The target is an AtuA-like ferredoxin-fold domain-containing protein from Micrococcales.

Target sequence: MKTPCLGDIAHARAGDKGDTSILMIAPYDRADYAALCARLSPTRIAAQFGTVEGRVSVRPSPGLSALTIVLRAQLNGGVTRATTIDPHGKSLSGCLLDMPLFDEAGAS

Starting minibinder, 92 residues: GEVTIRVEATLRNDRDEEVSVLAIALFLPDGEFELFILPNARVIPPGETVTFDLTDRSDDIPFRDGDDAIVAAFDEDFNEVELDSEADITVN

Computed backbone of the complex, before any changes:
């Protein structure tokens, strides 16, 4: 059974400035914005991208029903190679959208 | 036939200090949005208005003529900056 992911209720775009990646994500339906915000913590995003919390910033834009996520370059290899697989944001936005929408069964 | 798409965002800095804009997002009525990262930040002095031509970055964007888009601007640190704004989307 396929686990529901953020991409089931939201879409994302990615871009970059130097070695910093930016992601923007918004739900198709504004009613899902609160659920999206609850899932997108720096801890979960860091785990998803193989980096550390200190390199992840999450910035809600409630008036737009959107969130901006900034992934800063790493000192020792956390996010580095995510940027090498996504020169123009496809893999980064896809990676973000693959995050589970709910905790996995039994959430260990 | 021929189809041309023009996408512009007009931002007016109604704040008391200059604003630096590095990114612009357009939010469409159907919940779709597009993000445009500018090659260089554009500084907008207080009270000034700048129009950005976003057309050439629009290949994958499902714009419709006269779409009523909401414009959001972001500074060099990707913080949203509140500016008076509007979009102009024309499909011919």
């Amino acid at each position: 059974m396929k686990t529901p992911c953020l991409g089931d209720i939201a879409h994302a775009r990615a871009g970059d400035k130097g070695d910093t990646s930016i992601l923007m994500i918004a739900p198709y339906d504004r009613a899902d914005y609160a659920a999206l915000c609850a899932r997108l913590s720096p801890t979960r995003i860091a785990a998803q991208f193989g980096t550390v919390e200190g390199r992840v910033s999450v910035r809600p834009s409630p008036g737009l029903s959107a969130l901006t996520i900034v992934l800063r370059a790493q000192l020792n290899g956390g996010v580095t190679r995510a940027t090498t697989i996504d020169p123009h944001g496809k893999s980064l936005s896809g990676c973000l959208l693959d995050m589970p929408l709910f905790d996995e069964a039994g959430a260990s | 036939g021929e189809v041309t798409i023009r996408v512009e965002a007009t931002l007016r800095n109604d704040r008391d200090e200059e604003v630096s804009v590095l990114a612009i997002a357009l939010f469409l009525p159907d919940g779709e949005f597009e993000l445009f990262i500018l090659p260089n930040a554009r500084v907008i002095p207080p009270g000034e208005t700048v129009t950005f031509d976003l057309t050439d970055r629009s290949d994958d964007i499902p714009f419709r003529d006269g779409d009523d888009a909401i414009v959001a601007a972001f500074d060099e640190d990707f913080n949203e900056v509140e500016l008076d704004s509007e979009a102009d989307i024309t499909v011919n």

All structures and binding outcomes here come from prediction, and none has been measured.

Does Pro62→Ala in the starting binder raise, lower or preserve binding? It is predicted to preserve it. Position 62 lies in a binder loop, where neither proline nor alanine makes lasting contact with the target. Elsewhere, binder Phe78 loses its contact with target Lys17 at no apparent cost. The loop seems not to need proline's rigid backbone here, and the starting design remains the running best.

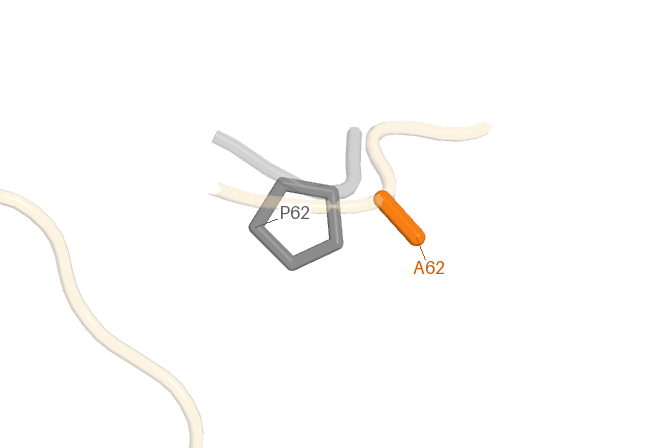
Pro62→Ala, with the old side chain in gray and the new one in orange; target residues are blue in close-ups, though none is near enough to appear here. Dashes in these pictures mark polar contacts in a single prediction; some don't hold up in repeat predictions, and the text doesn't count them.

Had the binder carried Leu22→Trp, would it hold the target more firmly? No, the predicted hold is about as firm as before. On the binder's second strand, tryptophan rests against target Lys17 just as leucine does, and binder Leu38 gains a backbone hydrogen bond to that lysine. The larger ring finds no new partner, which may be why its extra surface earns nothing.

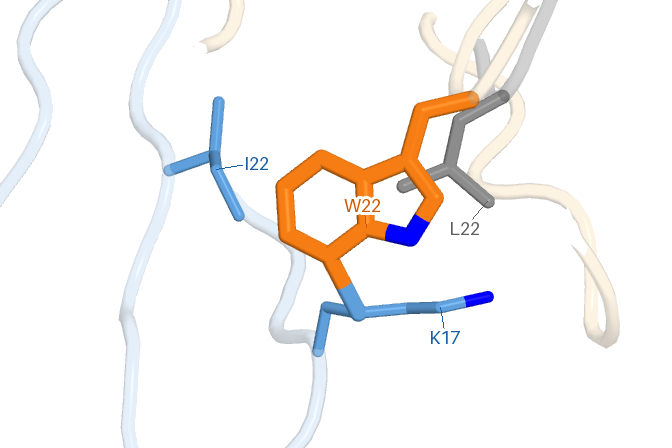
Leu22→Trp beside target Lys17 and Ile22.

Would you keep the Ile37→Asn variant or drop it? Either way, predicted binding doesn't shift. Ile37, on the binder's third strand, lies against target Gly15. Asparagine keeps that contact and adds a hydrogen bond to the backbone of target Asp16, which binder Phe78 now also touches. An amide must give up bonds to water to make such a bond, so the trade may be even. Ile37 stays.

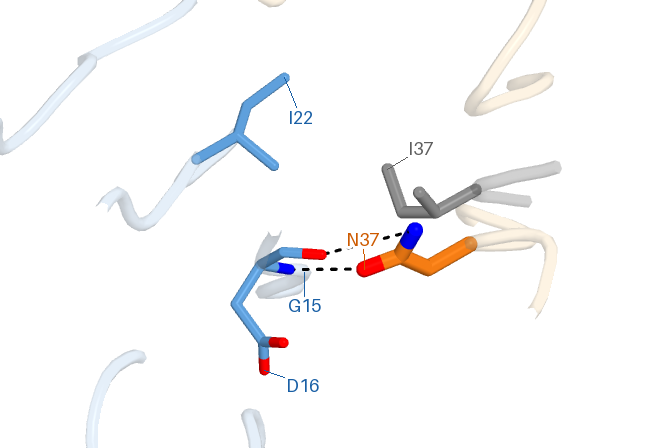
Ile37→Asn with target Gly15, Asp16 and Ile22.

Gain, loss or no change from Phe33→Ser? A predicted loss. From the binder's third strand, Phe33 settles against a patch formed by target His11, Ala12, Arg13, Met24, Ile25 and Ala26. Serine makes only a backbone hydrogen bond to Arg13. Binder Glu34 picks up contact with that arginine, but this apparently cannot replace the surface buried by a large nonpolar ring.

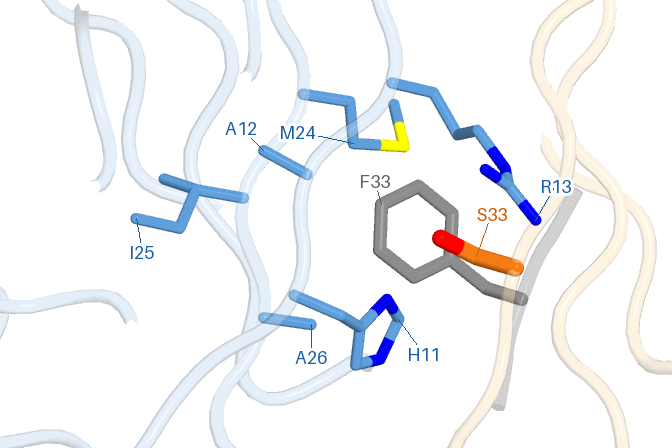
Phe33→Ser among target His11, Ala12, Arg13, Met24, Ile25 and Ala26.

Suppose Phe33→Ile is swapped in. Would that be an upgrade? No, the prediction is more of a wash. Isoleucine covers less of the patch but still reaches target Arg13, Met24 and Ile25. Binder Ile37 gains contact with target Asp16, while binder Phe78 loses target Lys17. Set beside serine, this suggests that position 33 needs hydrophobic bulk more than an aromatic ring as such. Phe33 stays.

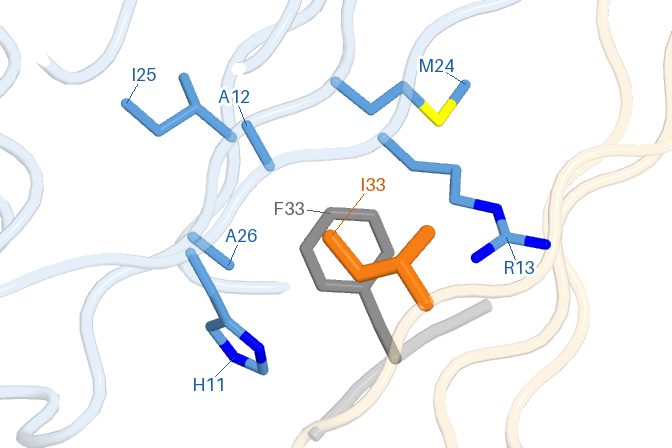
Phe33→Ile with the target patch around Arg13, Met24 and Ile25.

How does Ile70→Met compare with the running best? It is expected to match it. On the binder's sixth strand, Ile70 only grazes Leu64, a helix residue of the target. The longer, flexible methionine makes fuller contact with that leucine, while binder Phe78 loses touch with target Lys17. The nonpolar pairing is chemically reasonable, but it brings no net advantage and is not carried forward.

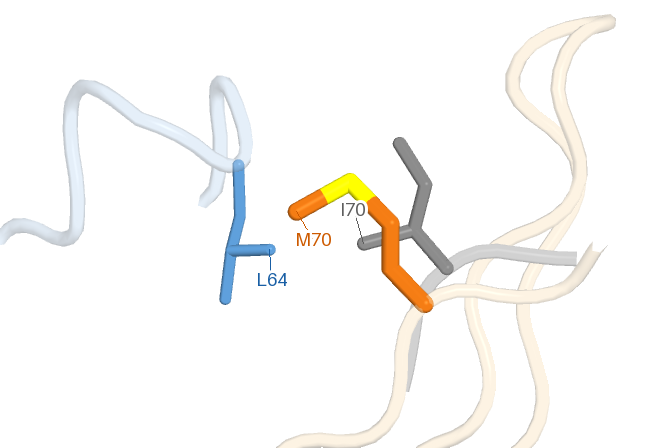
Ile70→Met next to target Leu64.

Does Phe33→Ala raise, lower or preserve binding? It lowers predicted binding sharply. The binder can no longer be placed on the target with confidence, so there are no new contacts to read. A methyl group presumably leaves bare most of the patch around target Met24 that phenylalanine covers. Both small replacements at this position do poorly, though the contacts do not explain why alanine costs more than serine.

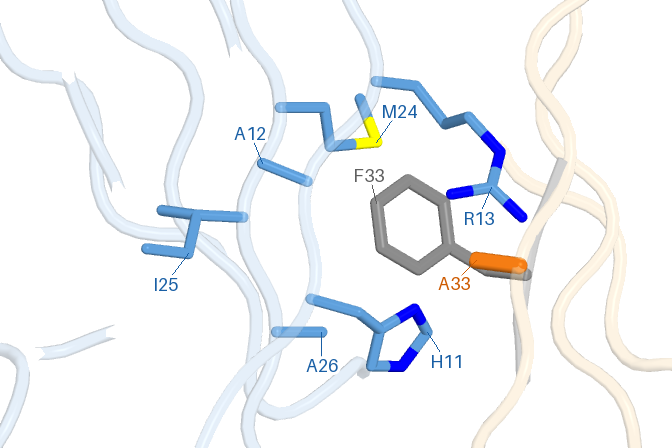
Phe33→Ala laid onto the earlier design's pose, with target His11, Ala12, Arg13, Met24, Ile25 and Ala26.

With Phe33→Val, Leu35→Pro and Phe74→Leu together, would the binder hold on more firmly? No, far less firmly in the prediction, which finds no reliable bound arrangement. In the running best, Phe33 and sixth-strand Phe74 both touch target Met24, and third-strand Leu35 meets target Arg13 and Ile22. Valine and leucine shrink the cover over Met24, while proline lacks a backbone NH and tends to disrupt strands. Any of these could contribute, and their effects cannot be separated.

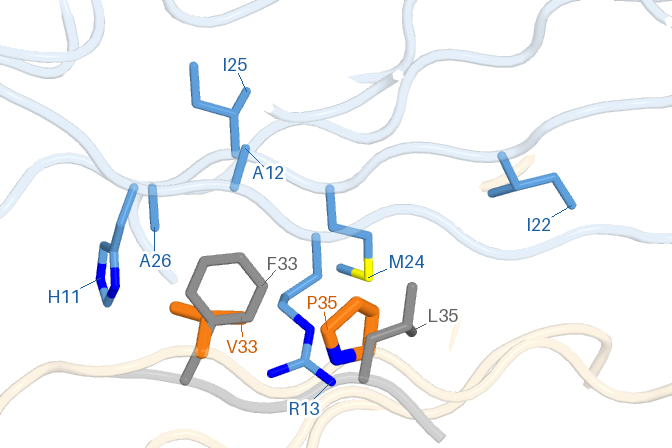
Phe33→Val and Leu35→Pro near target residues including Arg13, Ile22 and Met24.

Is the Ile37→Glu variant one to keep or to drop? Drop it; predicted binding suffers. Glutamate retains isoleucine's contact with target Gly15, touches target Asp16 and hydrogen-bonds to its backbone. It also brings a negative charge close to that aspartate's own. Neutral asparagine bonds to the same backbone without penalty, so charge repulsion is the likely cause.

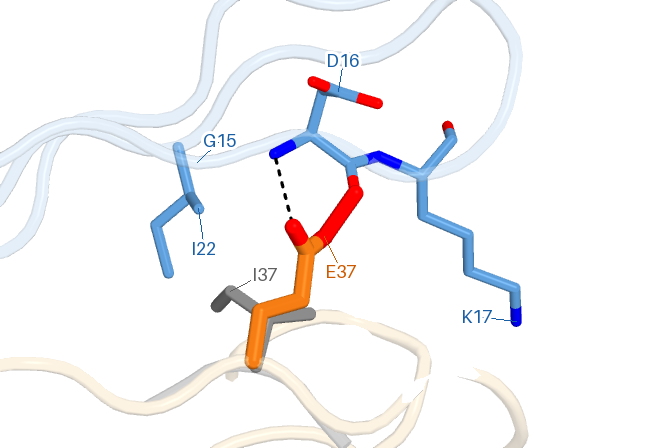
Ile37→Glu with target Gly15, Asp16, Lys17 and Ile22.

Gain, loss or no change from Ala72→Gly? A predicted gain, and this variant becomes the running best. Position 72, on the binder's sixth strand, only brushes target Leu64 with or without its methyl group. The new contact appears elsewhere, between binder Glu80 and Leu64. Removing the methyl may let this part of the binder settle against the target helix, although the evidence is indirect. Gly72 is carried forward.

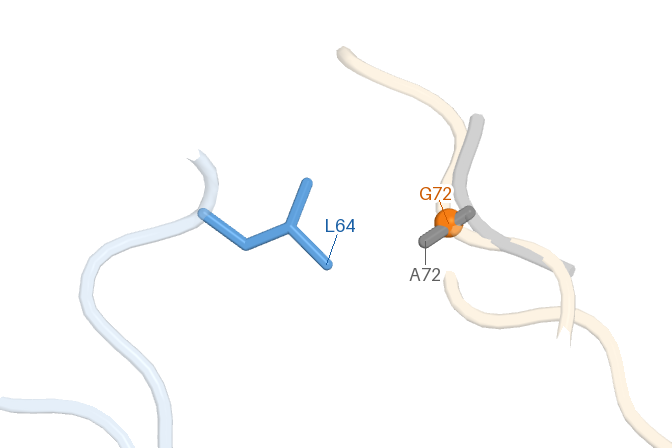
Ala72→Gly near target Leu64.

Suppose Asp30→Thr, Ile37→Leu and Ile70→Ala come in together. Is that an upgrade? No, modelled binding stays about level. Binder loop position 30 remains at the fringe of target Tyr28, and position 70 at the fringe of target Leu64, while leucine takes over isoleucine's contact with target Gly15. The salt bridge from binder Glu32 to target Arg13 disappears, suggesting that it may be dispensable. None of these changes is kept.

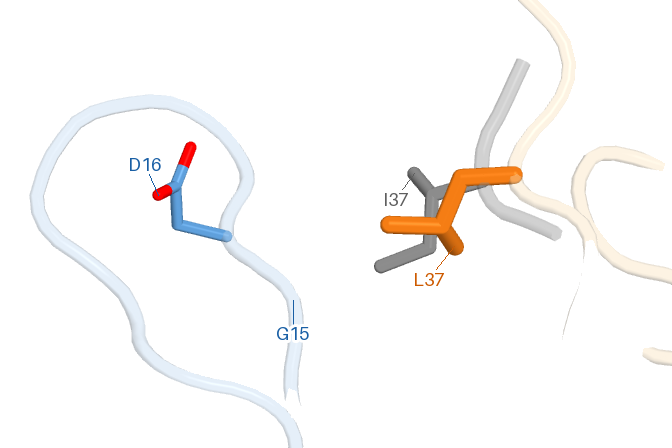
Ile37→Leu beside target Gly15 and Asp16.

How does a variant with Phe27→Ala, Gly31→Gln and Phe78→Trp fare against the running best? It is predicted to underperform by a wide margin. Phe27, on the binder's second strand, spans target Leu64 and Ala66, whereas alanine reaches only Leu64. On the third strand, Gln31 replaces glycine's glancing contacts with packing against target Tyr28, Asp29 and Arg30, plus hydrogen bonds to target His11 and Arg30. In a binder loop, Trp78 keeps target Ile22 and Arg59 but trades Lys17 for Val70.

Target Leu64 also gains binder Ile70 while losing binder Glu80, and binder Glu32 loses its salt bridge. Removing the Phe27 ring plausibly costs more than the added contacts repay, but no single change can be blamed.

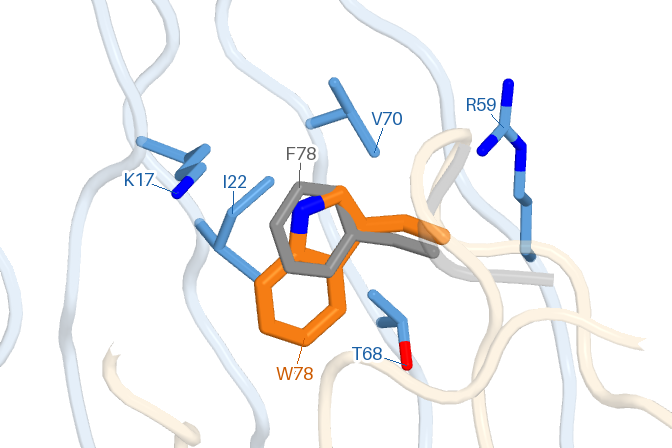
Phe78→Trp among target Lys17, Ile22, Arg59, Thr68 and Val70.

Does Glu32→Thr raise, lower or preserve binding? It preserves it, by prediction. Glu32, on the binder's third strand, hydrogen-bonds to target His11 and forms a salt bridge with target Arg13. Threonine gives up both and leans on target Tyr28 instead. Arg13 gains contact with binder Leu35 and loses a backbone hydrogen bond with binder Phe33. The glutamate's bonds seem replaceable, perhaps because water competes for them, but the running best is unchanged.

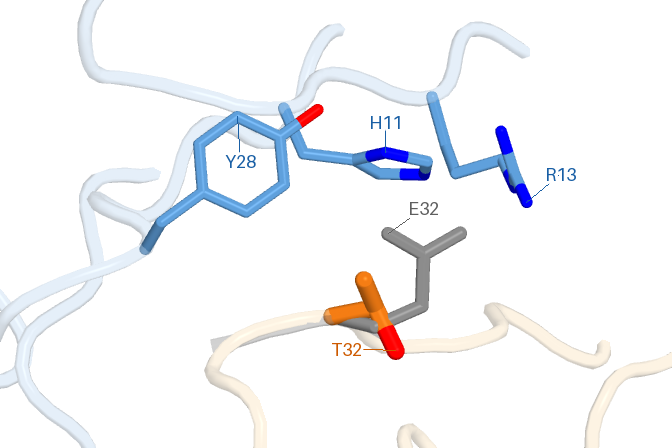
Glu32→Thr with target His11, Arg13 and Tyr28.

Had the change been Glu32→Arg, would the binder grip more firmly? No, its computed grip is about the same. Arginine lies against target His11 in place of glutamate's hydrogen bond and salt bridge. Reversing a charge near target Arg13 might look costly, but a long, flexible side chain can presumably point its charge away while its stem supplies contact. The running best keeps Glu32.

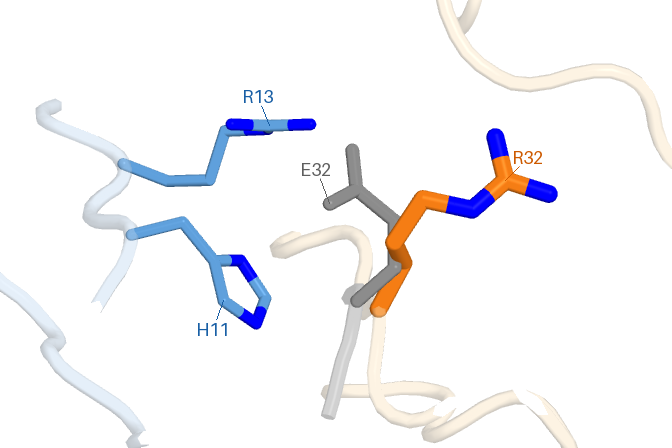
Glu32→Arg beside target His11 and Arg13.

Would you keep or drop Asn40→Gln? Either would do, since predicted binding holds steady. Asn40 sits in a binder loop that only skims target Lys17, and glutamine makes no persistent target contact. Lengthening the side chain by one carbon probably matters little this far toward the rim, and Asn40 stays.

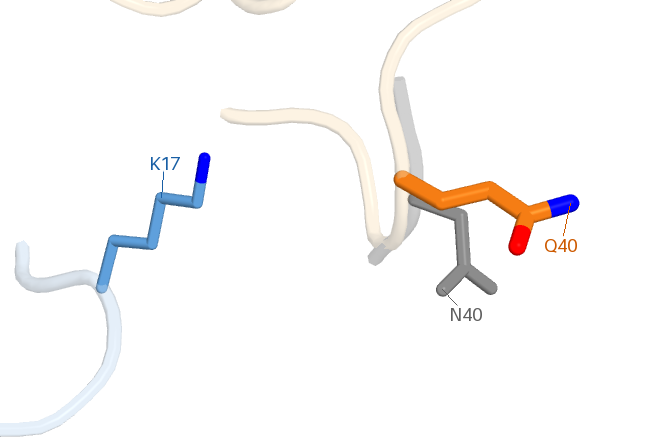
Asn40→Gln near target Lys17.

Gain, loss or no change from Glu80→Gln? No change is predicted. At this binder loop position, both residues hydrogen-bond to target Ser61 and rest against target Leu64. Glutamine has nearly the same shape as glutamate, and neither partner is charged, so the negative charge appears unnecessary. The running best stands.

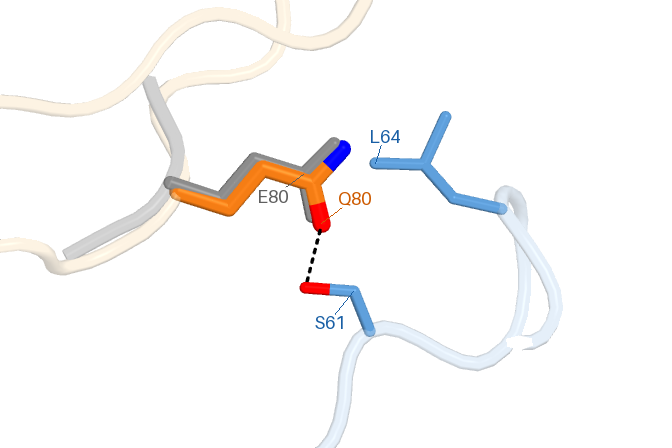
Glu80→Gln with target Ser61 and Leu64.

Suppose the binder takes Phe33→Ile, Asp77→Gly and Glu80→Asp. Would that be an upgrade? No, it is predicted to come out about even, and is not kept. Isoleucine covers most of phenylalanine's patch, though it loses target Ala12 and the backbone hydrogen bond to target Arg13. Loop position 77 bonds to target Arg59 through backbone, an interaction that survives with glycine. The shorter Asp80 touches target Ser61 but loses the hydrogen bond and the Leu64 contact.

Elsewhere, binder Leu35 leaves target Met24, binder Ile37 gains target Asp16 and Lys17, and binder Leu38 forms a backbone hydrogen bond to that lysine. These gains and losses may offset one another.

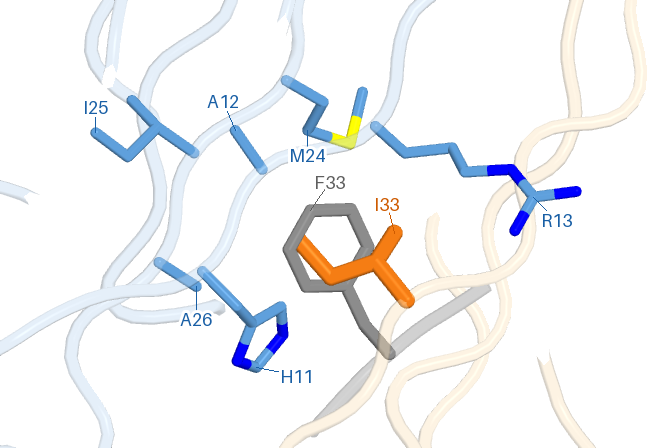
Phe33→Ile among target His11, Ala12, Arg13, Met24, Ile25 and Ala26.

How do Glu2→Ile, Asp56→Ile and Phe63→Leu together compare with the running best? The variant is expected to match it, so the running best stays. Binder positions 2 and 63 lie in loops and position 56 on the fifth strand, and none keeps up contact with the target before or after. The new nonpolar side chains seemingly have no target surface to bury themselves against.

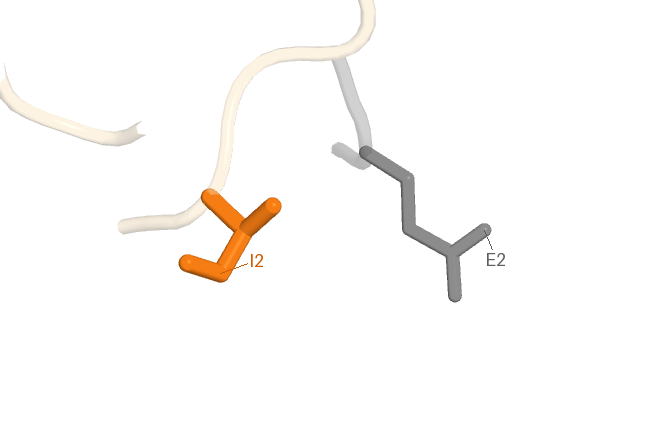
Glu2→Ile, with the old binder laid onto the new pose and no target residue near enough to draw.

Do Glu32→Arg, Ile70→Thr and Glu80→Asn together raise, lower or preserve binding? They raise predicted binding greatly, giving a new running best. Arg32 exchanges glutamate's polar bonds for packing against target His11 and Tyr28, whose rings suit arginine's flat, charged tip. Thr70 still only grazes target Leu64, and Asn80 keeps that leucine while losing the hydrogen bond to target Ser61.

Binder Phe33 switches its backbone hydrogen bond from target Arg13 to His11, and binder Asp60 gains one to Arg13. Binder Ile37 reaches target Ile22, while binder Ala25 leaves target Met24. This suggests that the binder reseats itself a little. Glu32→Arg alone makes no difference, and neither Thr70 nor Asn80 is tried alone, so the credit belongs to the combination.

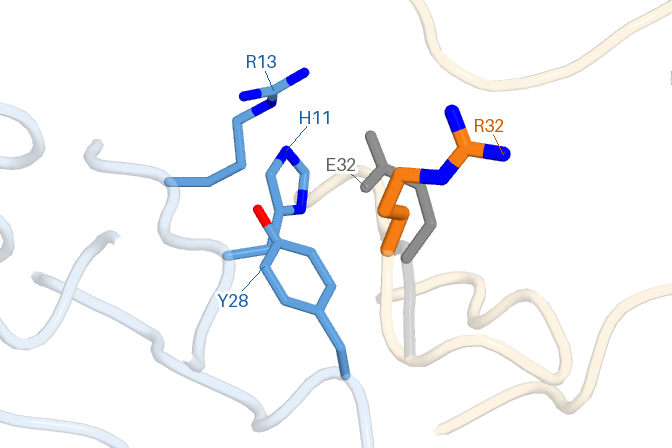
Glu32→Arg with target His11, Arg13 and Tyr28.

This variant is the best overall. It carries Glu32→Arg, Ile70→Thr, Ala72→Gly and Glu80→Asn, has a confidently modelled interface, and is predicted to bind far better than the starting design.

Final sequence: GEVTIRVEATLRNDRDEEVSVLAIALFLPDGRFELFILPNARVIPPGETVTFDLTDRSDDIPFRDGDDATVGAFDEDFNNVELDSEADITVN

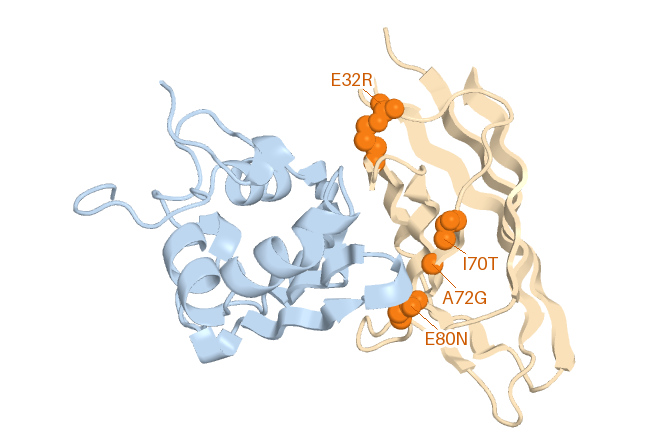
The whole final complex, with the target in pale blue, the binder in pale orange and the side chains that differ from the start as orange spheres.

For this target, the predictions favor a binder that lays nonpolar side chains across the target's strands and its helix residue Leu64. The clearest requirement is hydrophobic bulk at binder position 33, where phenylalanine or isoleucine covers the patch around target Arg13, Met24 and Ile25. Binder Phe27, Leu35 and Phe74 extend the cover over target Met24, Ala26, Leu64 and Ala66, and binder Phe78 meets target Ile22, Thr68 and Val70. These look worth preserving, though they are changed only in groups.

Around that core, binder Glu34 and Asp60 form salt bridges with target Arg13, and binder position 77 makes a backbone hydrogen bond to target Arg59. The predictions favor an uncharged side chain at binder position 37, glycine at 72, and Arg32, Thr70 and Asn80 as a set. They give little reward for an added hydrogen bond alone or for changes away from the interface. They weigh against a small residue at 33, a negative charge at 37 beside target Asp16, and combinations that strip aromatic bulk from the core as the Ala27 and Pro35 variants do.